A nanobody against glutaredoxin-1

The surface covered on this protostome glutaredoxin-1 is largely helical. One stretch, beside the Cys-Pro-Tyr-Cys motif, presents proline, tyrosine, histidine and lysine and runs on to threonine; another offers small alanines and a second lysine. All structures here are computed, and every gain, loss or tie in binding is a computational prediction, not a measurement.

Target: MNSKAFVDGLIKSNKVVVFSKSYCPYCHKAKAALETQNLKPGAMEWLEIENRPDCNEIQDYLQSITGGRSVPRVFINQKFFGGGDDTAAAAKNGKLAQLLKEAGAV

Starting nanobody: EVQLVESGGGLVQAGGSLRLSCAASGSPVSDYWAGWYRQAPGKQRVVVASIFDDDLKIYSNSVKGRFTISRDNAKNTVYLQMNSLKPEDTAVYYCWLLSLSGTQYWGQGTQVTVSS

Backbone model:
């Protein structure tokens, strides 16, 4: 499968998408922050990529569209939002709640 | 290996307070991000409070303003101060540590029951 089409499809089809690796502490940070927000069932697609055969290709594409290869890559309302630190800060200051409401994810 | 032991749970009337403690052994708690999760009967375990780098503390909307997470590195302990308790706060509360290498540690849980 073409990694561009796969990644773009997830982003277009879901209100929140997170590309993650299960061992990454910043991914767990992002997850904890998002879970404080009472997301609607099915609003978030959480993809662990470390064991996928196309992991490197996904990260290469994420780098081209976000400027970074690192995980987490958090997308809200079809737009790149940030990484784990960005997500946690936004949960604290109320920005995350605002963006999720605008996306219809809460 | 890190082991976590929660204490301080119990039965309390609505409006009351409890302080949960999570004593860590095997490693300094200062090396970890920490949090408290809870699981009500028939529900999924959900985050209540997290403490990340320095002063970054995040609370679920249902407990914001009533609960305070803190850490005492000298006692190697994470706390959850729970004020103005409500029956909907009834759950098993779990301490959570996350290493910077990604390893998660969980306690066995402590029951909190809030009666009307």

Numbering runs sequentially along each chain, not by an antibody scheme. Swaps are always in the nanobody, and each candidate is built on and compared with the incumbent, the best design so far.

The first candidate is Trp33Phe/Ala34Val/Ile58Leu. In CDR1, Trp33 rests against the target's Pro25, Tyr26 and Lys29, while Ala34 makes no lasting contact; Ile58 in CDR2 meets the target's Thr36, Ala88 and Ala91. The candidate ranks worse and cannot be placed reliably. A smaller ring at 33 may cover too little, though no swap is isolated.

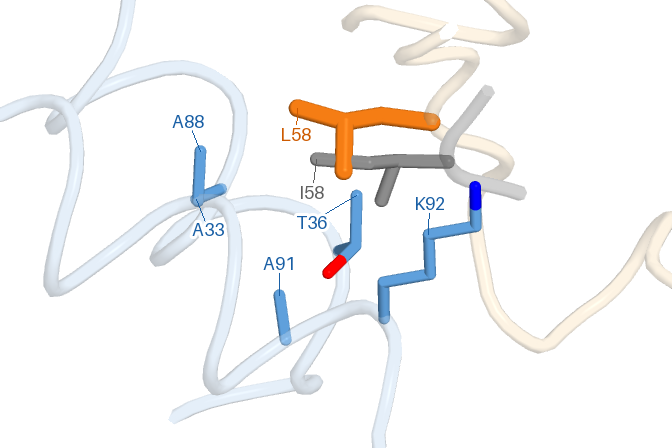
Ile58Leu near the target's Thr36, Ala88 and Ala91, with the old side chain gray, the new one orange and target residues blue. The close-ups each come from a single predicted structure, whose polar contacts are dashed; only those that persist from model to model count as bonds in the text.

Leu98Val/Gly102Phe alters CDR3, where Leu98 contacts the target's Pro25 and His28 and Gly102 grazes those two and Tyr23. Predicted binding is greatly reduced, and the binding mode is uncertain. A phenyl ring may not fit where glycine lies so close to the target.

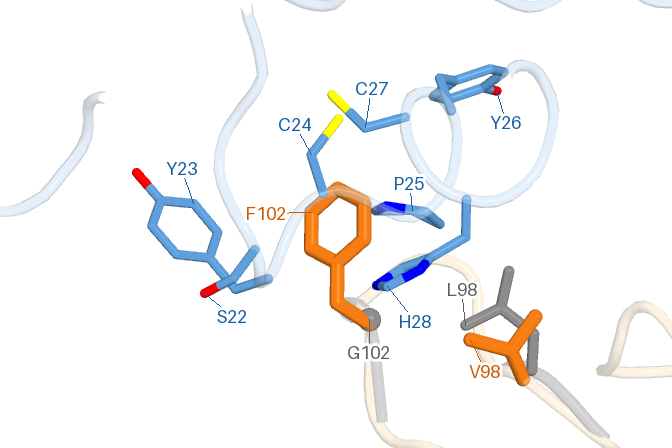
Leu98Val/Gly102Phe laid onto the incumbent's pose, near the target's Tyr23, Pro25 and His28.

In Asp53Glu/Leu56Phe/Leu98Val, Asp53 of CDR2 starts without a steady partner, Leu56 lies against the target's Ala88 and Lys92, and Leu98 against Pro25 and His28. This candidate outperforms in silico and becomes the incumbent. Glu53 forms a salt bridge to the target's Lys29, though near the like-charged Asp85, while Phe56 and Val98 keep their predecessors' partners. Gly102 gains a backbone hydrogen bond to the target's His28, Asp55 loses one to Lys92, and Ile58 trades the target's Ala88 and Ala91 for Ala33. Glutamate's reach and phenylalanine's broad face may both help. Valine's presence here also points to Phe102 as the previous candidate's problem.

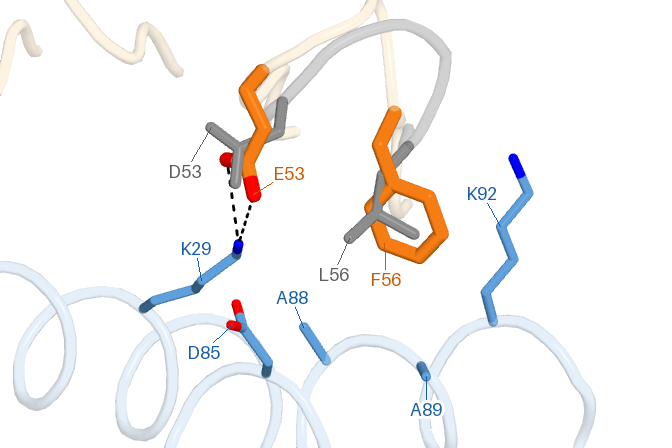
Asp53Glu and Leu56Phe with the target's Lys29, Asp85, Ala88 and Lys92.

Glu53Asp/Ile58Ser/Ser99Asp changes the residue paired with the target's Lys29, the isoleucine against its Ala33 and Thr36, and a CDR3 serine that brushes Pro25. It ranks worse. The nanobody sits differently: Asp53 pairs with the target's Lys92, Asp99 makes a backbone hydrogen bond to Lys29, and Ser58 has no stable contact. The new polar links apparently do not repay the lost nonpolar packing.

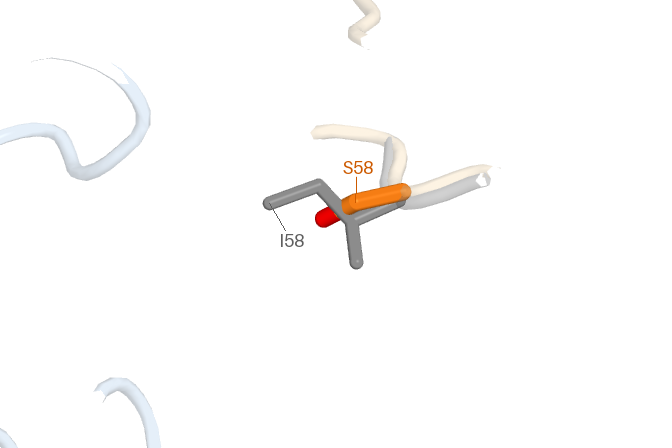
Ile58Ser, with the incumbent laid onto the new pose and no target residue close enough to draw.

Next comes Phe56Ile/Ile58Ala/Trp96Phe. Phe56 covers the target's Ala88 and Lys92, Ile58 its Ala33 and Thr36, and Trp96 in CDR3 skims its His28 and Ala32. The combination is predicted to impair binding severely, and no dependable complex emerges. Every swap shrinks a hydrophobic side chain, probably leaving the interface underfilled.

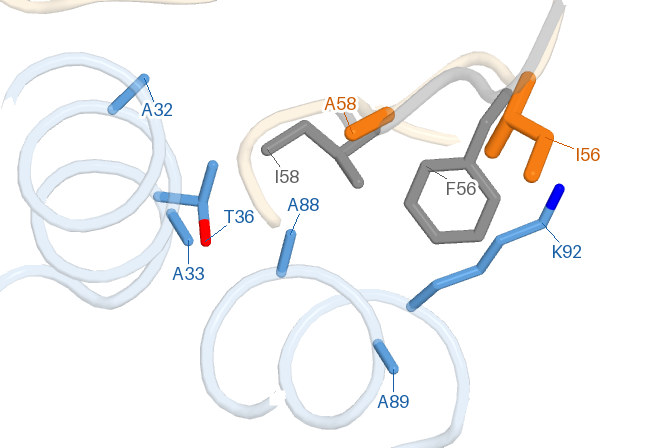
Phe56Ile and Ile58Ala laid onto the incumbent's pose, near the target's Ala33, Thr36, Ala88 and Lys92.

Phe52Tyr/Gly102Ser/Gln104Tyr involves Phe52, which leans on the target's Lys29, and Gly102 and Gln104, which meet its His28 through a backbone bond and packing, respectively. The candidate ranks far worse, with its placement unresolved. Each swap adds bulk and a hydroxyl, which these sites may lack the room or partners to accept.

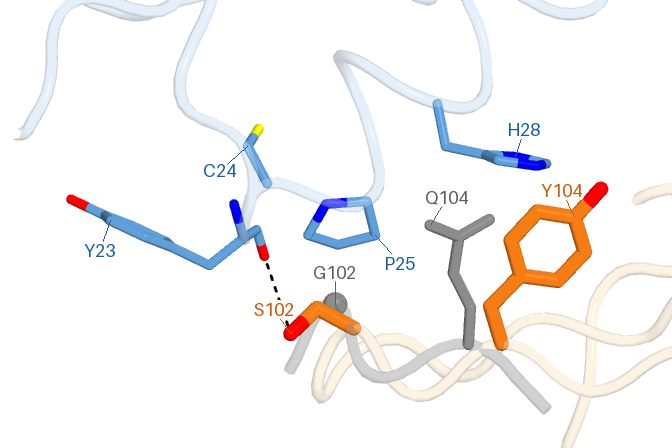
Gly102Ser and Gln104Tyr near the target's Tyr23, Pro25 and His28.

Ile58Leu/Tyr59Gln/Ser101Trp replaces the isoleucine at the target's Ala33 and Thr36 and two peripheral residues, Tyr59 near Thr36 and Ser101 near Tyr23 and Pro25. Predicted binding is improved, and all three swaps carry forward. Leu58 spans the target's Ala33, Ala88, Ala91 and Lys92, and the nanobody's Lys57 gains a backbone hydrogen bond to Lys92. Gln59 and Trp101 remain marginal. Leucine, branching farther from the backbone than isoleucine, plausibly fits better among the alanines, although it did not rescue the first candidate.

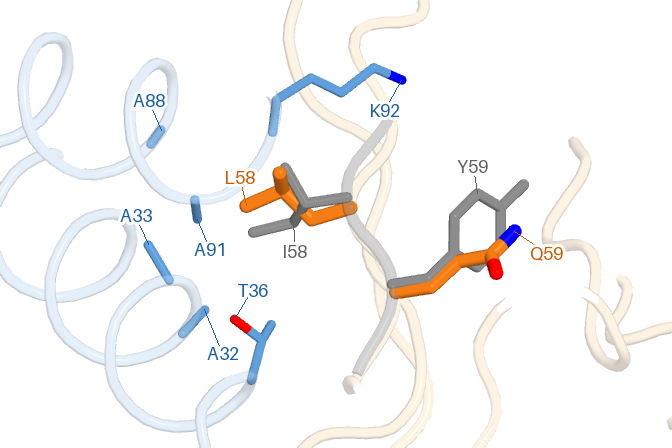
Ile58Leu and Tyr59Gln with the target's Ala33, Thr36, Ala88, Ala91 and Lys92.

Glu53Pro/Phe56Leu/Gly102Ala acts on the salt bridge to the target's Lys29, the ring over Ala88 and Lys92, and the glycine bonded to His28. It underperforms badly in silico and finds no convincing position. Proline restricts the backbone, leucine offers less surface and alanine adds a methyl; any could be responsible.

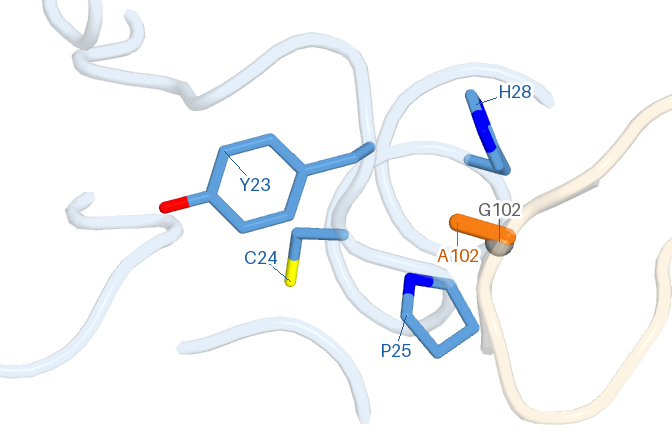
Gly102Ala laid onto the incumbent's pose, near the target's Tyr23, Pro25 and His28.

With Phe56Lys/Leu100Ile, the ring against the target's Ala88 and Lys92 changes along with a CDR3 leucine that only grazes Pro25. Predicted binding falls steeply, and the model cannot settle the complex. A positive charge beside the target's Lys92, in place of a nonpolar face, is the likelier cause.

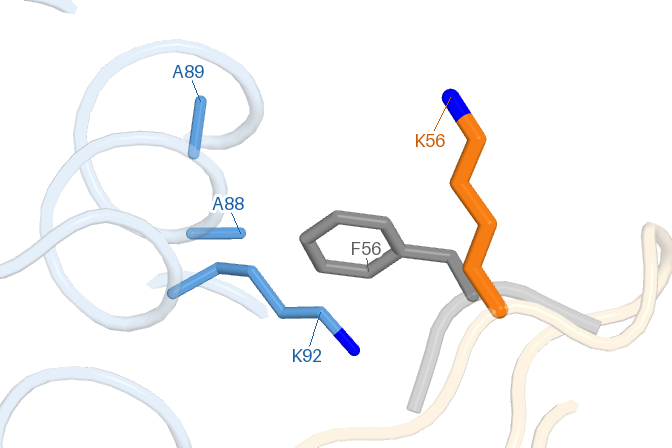
Phe56Lys laid onto the incumbent's pose, beside the target's Ala88, Ala89 and Lys92.

Ser99Ala/Trp101Ser concerns the interface's edge, where Ser99 brushes the target's Pro25 and Trp101 its Tyr23 and Pro25. The pair ranks better and takes over as incumbent. Both new residues remain just as peripheral. Elsewhere, Trp96 settles against the target's Ala32, and the framework's Asn61 loses a hydrogen bond to the target's Gln37. These contacts do not clearly explain the gain.

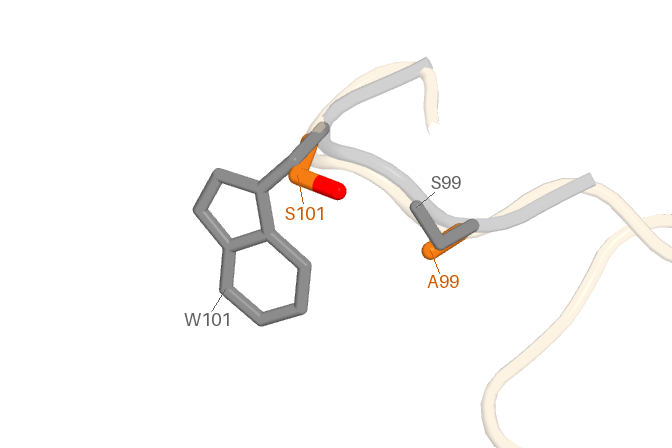
Ser99Ala and Trp101Ser, with no target residue close enough to draw.

Trp33Phe/Lys57Ile/Gln59Tyr swaps the indole against the target's Pro25, Tyr26 and Lys29, the lysine with a backbone bond to Lys92, and the glutamine near Thr36. The result ranks far worse. Phe33 keeps the target's Pro25 and Tyr26 but misses Lys29, Ile57 merely grazes Lys92, and Tyr59 stays marginal. Trp96 also leaves the target's Ala32, and Gly102 loses its bond to His28. As in the first candidate, phenylalanine may be too small to replace tryptophan.

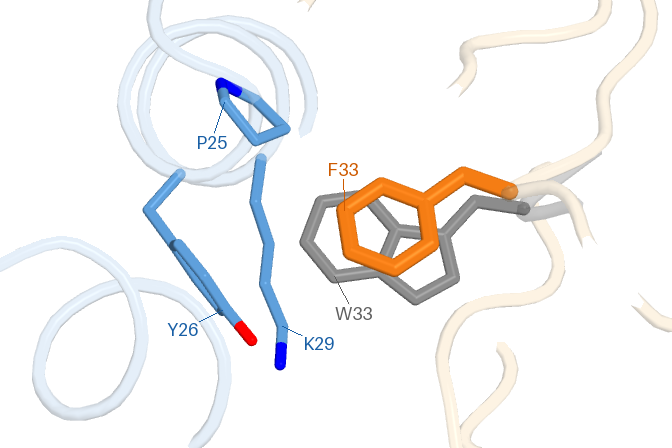
Trp33Phe with the target's Pro25, Tyr26 and Lys29.

Leu100Ser/Ser101Gly/Gly102Val rewrites part of CDR3, where Leu100 and Ser101 lightly touch the target around Pro25 and Gly102 bonds to its His28. Predicted binding is sharply reduced. The pose shifts, Ser100 and Gly101 disengage, and Val102 only skims the target's Pro25. The nanobody's Tyr37 now bonds to His28 and Leu58 trades Ala88 for Ala32, but Val47 leaves the target's Thr36 and Lys57 loses its bond to Lys92. Branched valine may disfavor the backbone shape that glycine allows.

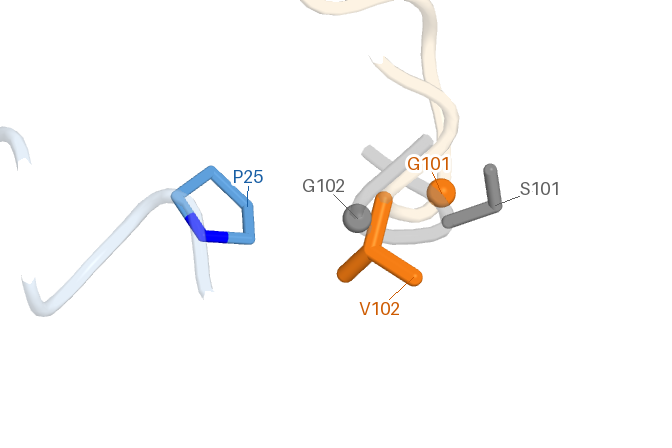
Ser101Gly and Gly102Val near the target's Pro25, with the incumbent laid onto the new pose.

In Glu53Tyr/Leu58Phe/Ala99Val, the outgoing residues pair with the target's Lys29, fill the space among its Ala33, Ala88, Ala91 and Lys92, and brush Pro25, respectively. This candidate underperforms heavily in silico, without a trustworthy arrangement. All three side chains grow, and phenylalanine may overfill leucine's niche.

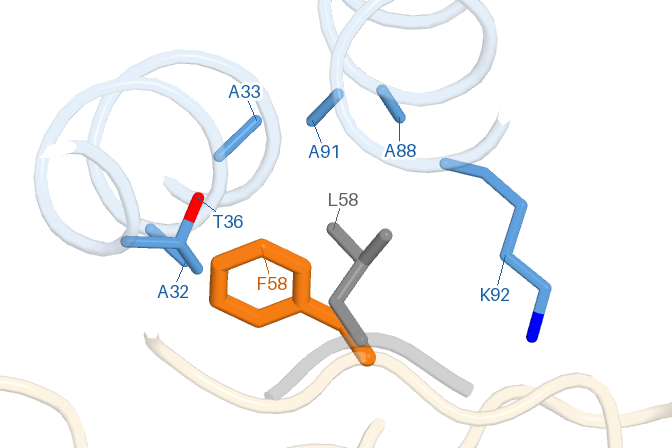
Leu58Phe laid onto the incumbent's pose, among the target's Ala33, Ala88, Ala91 and Lys92.

Phe56Leu/Leu58Gln changes two residues that share the target's Ala88 and Lys92, with Leu58 also reaching its Ala33 and Ala91. The swaps are predicted to impair binding greatly, and the fit to the target is indeterminate. A polar amide among methyl groups probably sheds water without finding partners, while the smaller residue at 56 may add to the cost.

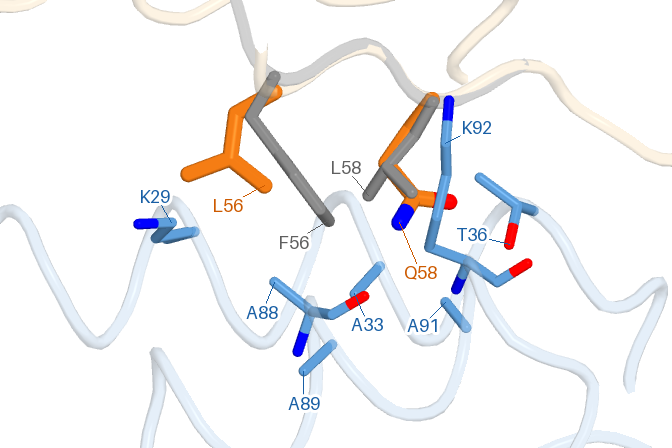
Phe56Leu and Leu58Gln laid onto the incumbent's pose, near the target's Ala33, Ala88, Ala91 and Lys92.

Glu53Pro/Phe56Leu revisits the bridge to the target's Lys29 and the ring over Ala88 and Lys92, this time leaving Gly102 alone. It ranks far worse, again with no reliable geometry. The earlier loss with this pair therefore need not reflect Gly102Ala. Since the starting design forms a modelled interface with Leu56, distortion of CDR2 by proline is a reasonable suspect.

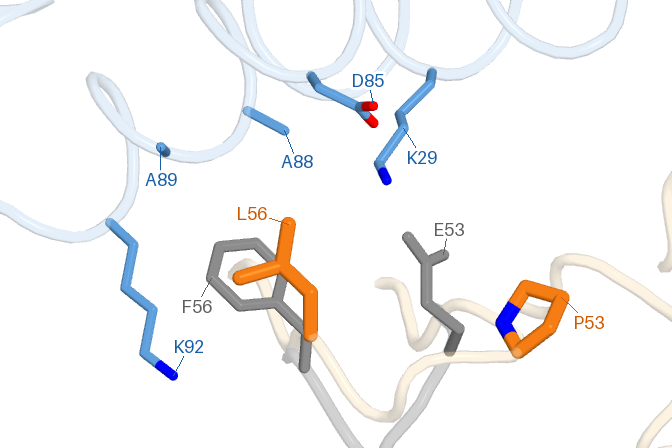
Glu53Pro and Phe56Leu with the target's Lys29, Asp85, Ala88 and Lys92.

Glu53Gln/Val98Ile neutralizes the partner of the target's Lys29 and enlarges the valine against its Pro25. Predicted binding is essentially unchanged, so the incumbent stays. Gln53 holds no steady contact, while Ile98 reaches the target's His28 as well as Pro25. Phe52 and Leu58 pick up the target's Ala32 and Phe56 its Lys29, but Leu58 leaves Ala88 and Ala91, and Val47 leaves Thr36. Either new packing offsets the salt bridge, or the bridge, so near the target's Asp85, is worth little.

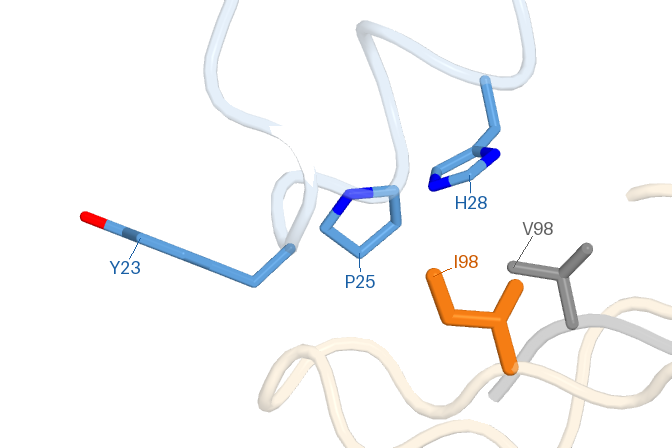
Val98Ile with the target's Tyr23, Pro25 and His28.

Phe56Tyr/Lys57Gln/Leu100Tyr alters the ring on the target's Ala88 and Lys92, the neighbor bonded to Lys92, and the leucine near Pro25. Predicted binding is much reduced, and the nanobody's position is unclear. A hydroxyl at 56 may suit that nonpolar contact poorly, but the other swaps could equally be at fault.

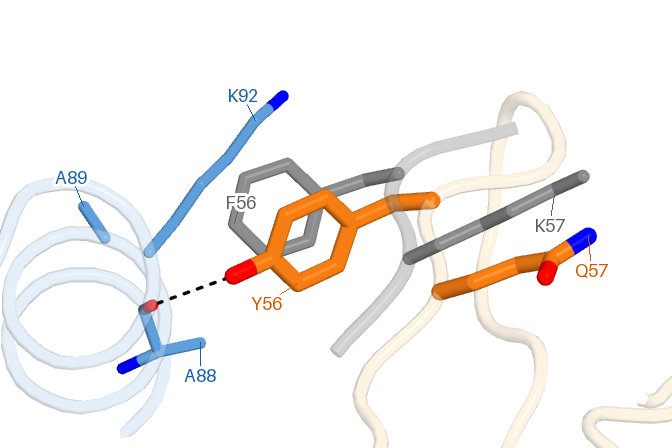
Phe56Tyr and Lys57Gln near the target's Ala88, Ala89 and Lys92.

The best design overall is the incumbent produced by Ser99Ala/Trp101Ser. Relative to the start it carries Asp53Glu/Leu56Phe/Ile58Leu/Tyr59Gln/Leu98Val/Ser99Ala, and it ranks far better, with a confidently modelled interface.

Final nanobody: EVQLVESGGGLVQAGGSLRLSCAASGSPVSDYWAGWYRQAPGKQRVVVASIFEDDFKLQSNSVKGRFTISRDNAKNTVYLQMNSLKPEDTAVYYCWLVALSGTQYWGQGTQVTVSS

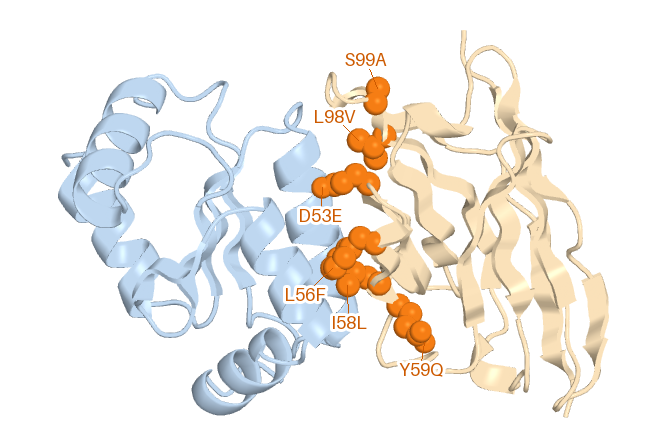
The final complex, with the target pale blue, the nanobody pale orange and side chains that differ from the start as orange spheres.

The predictions favor closely fitted nonpolar side chains on this target, with the caution that no swap is tested alone. The target's Pro25, Tyr26 and Lys29 suit a broad tryptophan at nanobody position 33, with Phe52 also against Lys29. Its patch of Ala33, Ala88, Ala91 and Lys92 suits leucine at 58, flanked by phenylalanine at 56 and a backbone hydrogen bond from 57. Around its Pro25 and His28, the models favor valine or isoleucine at 98, glycine at 102 and the retained Gln104. The nanobody's Val47, Asn61 and Trp96 complete the contact along the target's Ala32 to Thr36. Glutamate at 53 complements the target's Lys29, but appears replaceable by glutamine alongside Ile98.

The predictions argue against a smaller ring at 33, proline at 53, smaller or more polar residues at 56, small, polar or aromatic residues at 58, and any of the side chains tried at 102.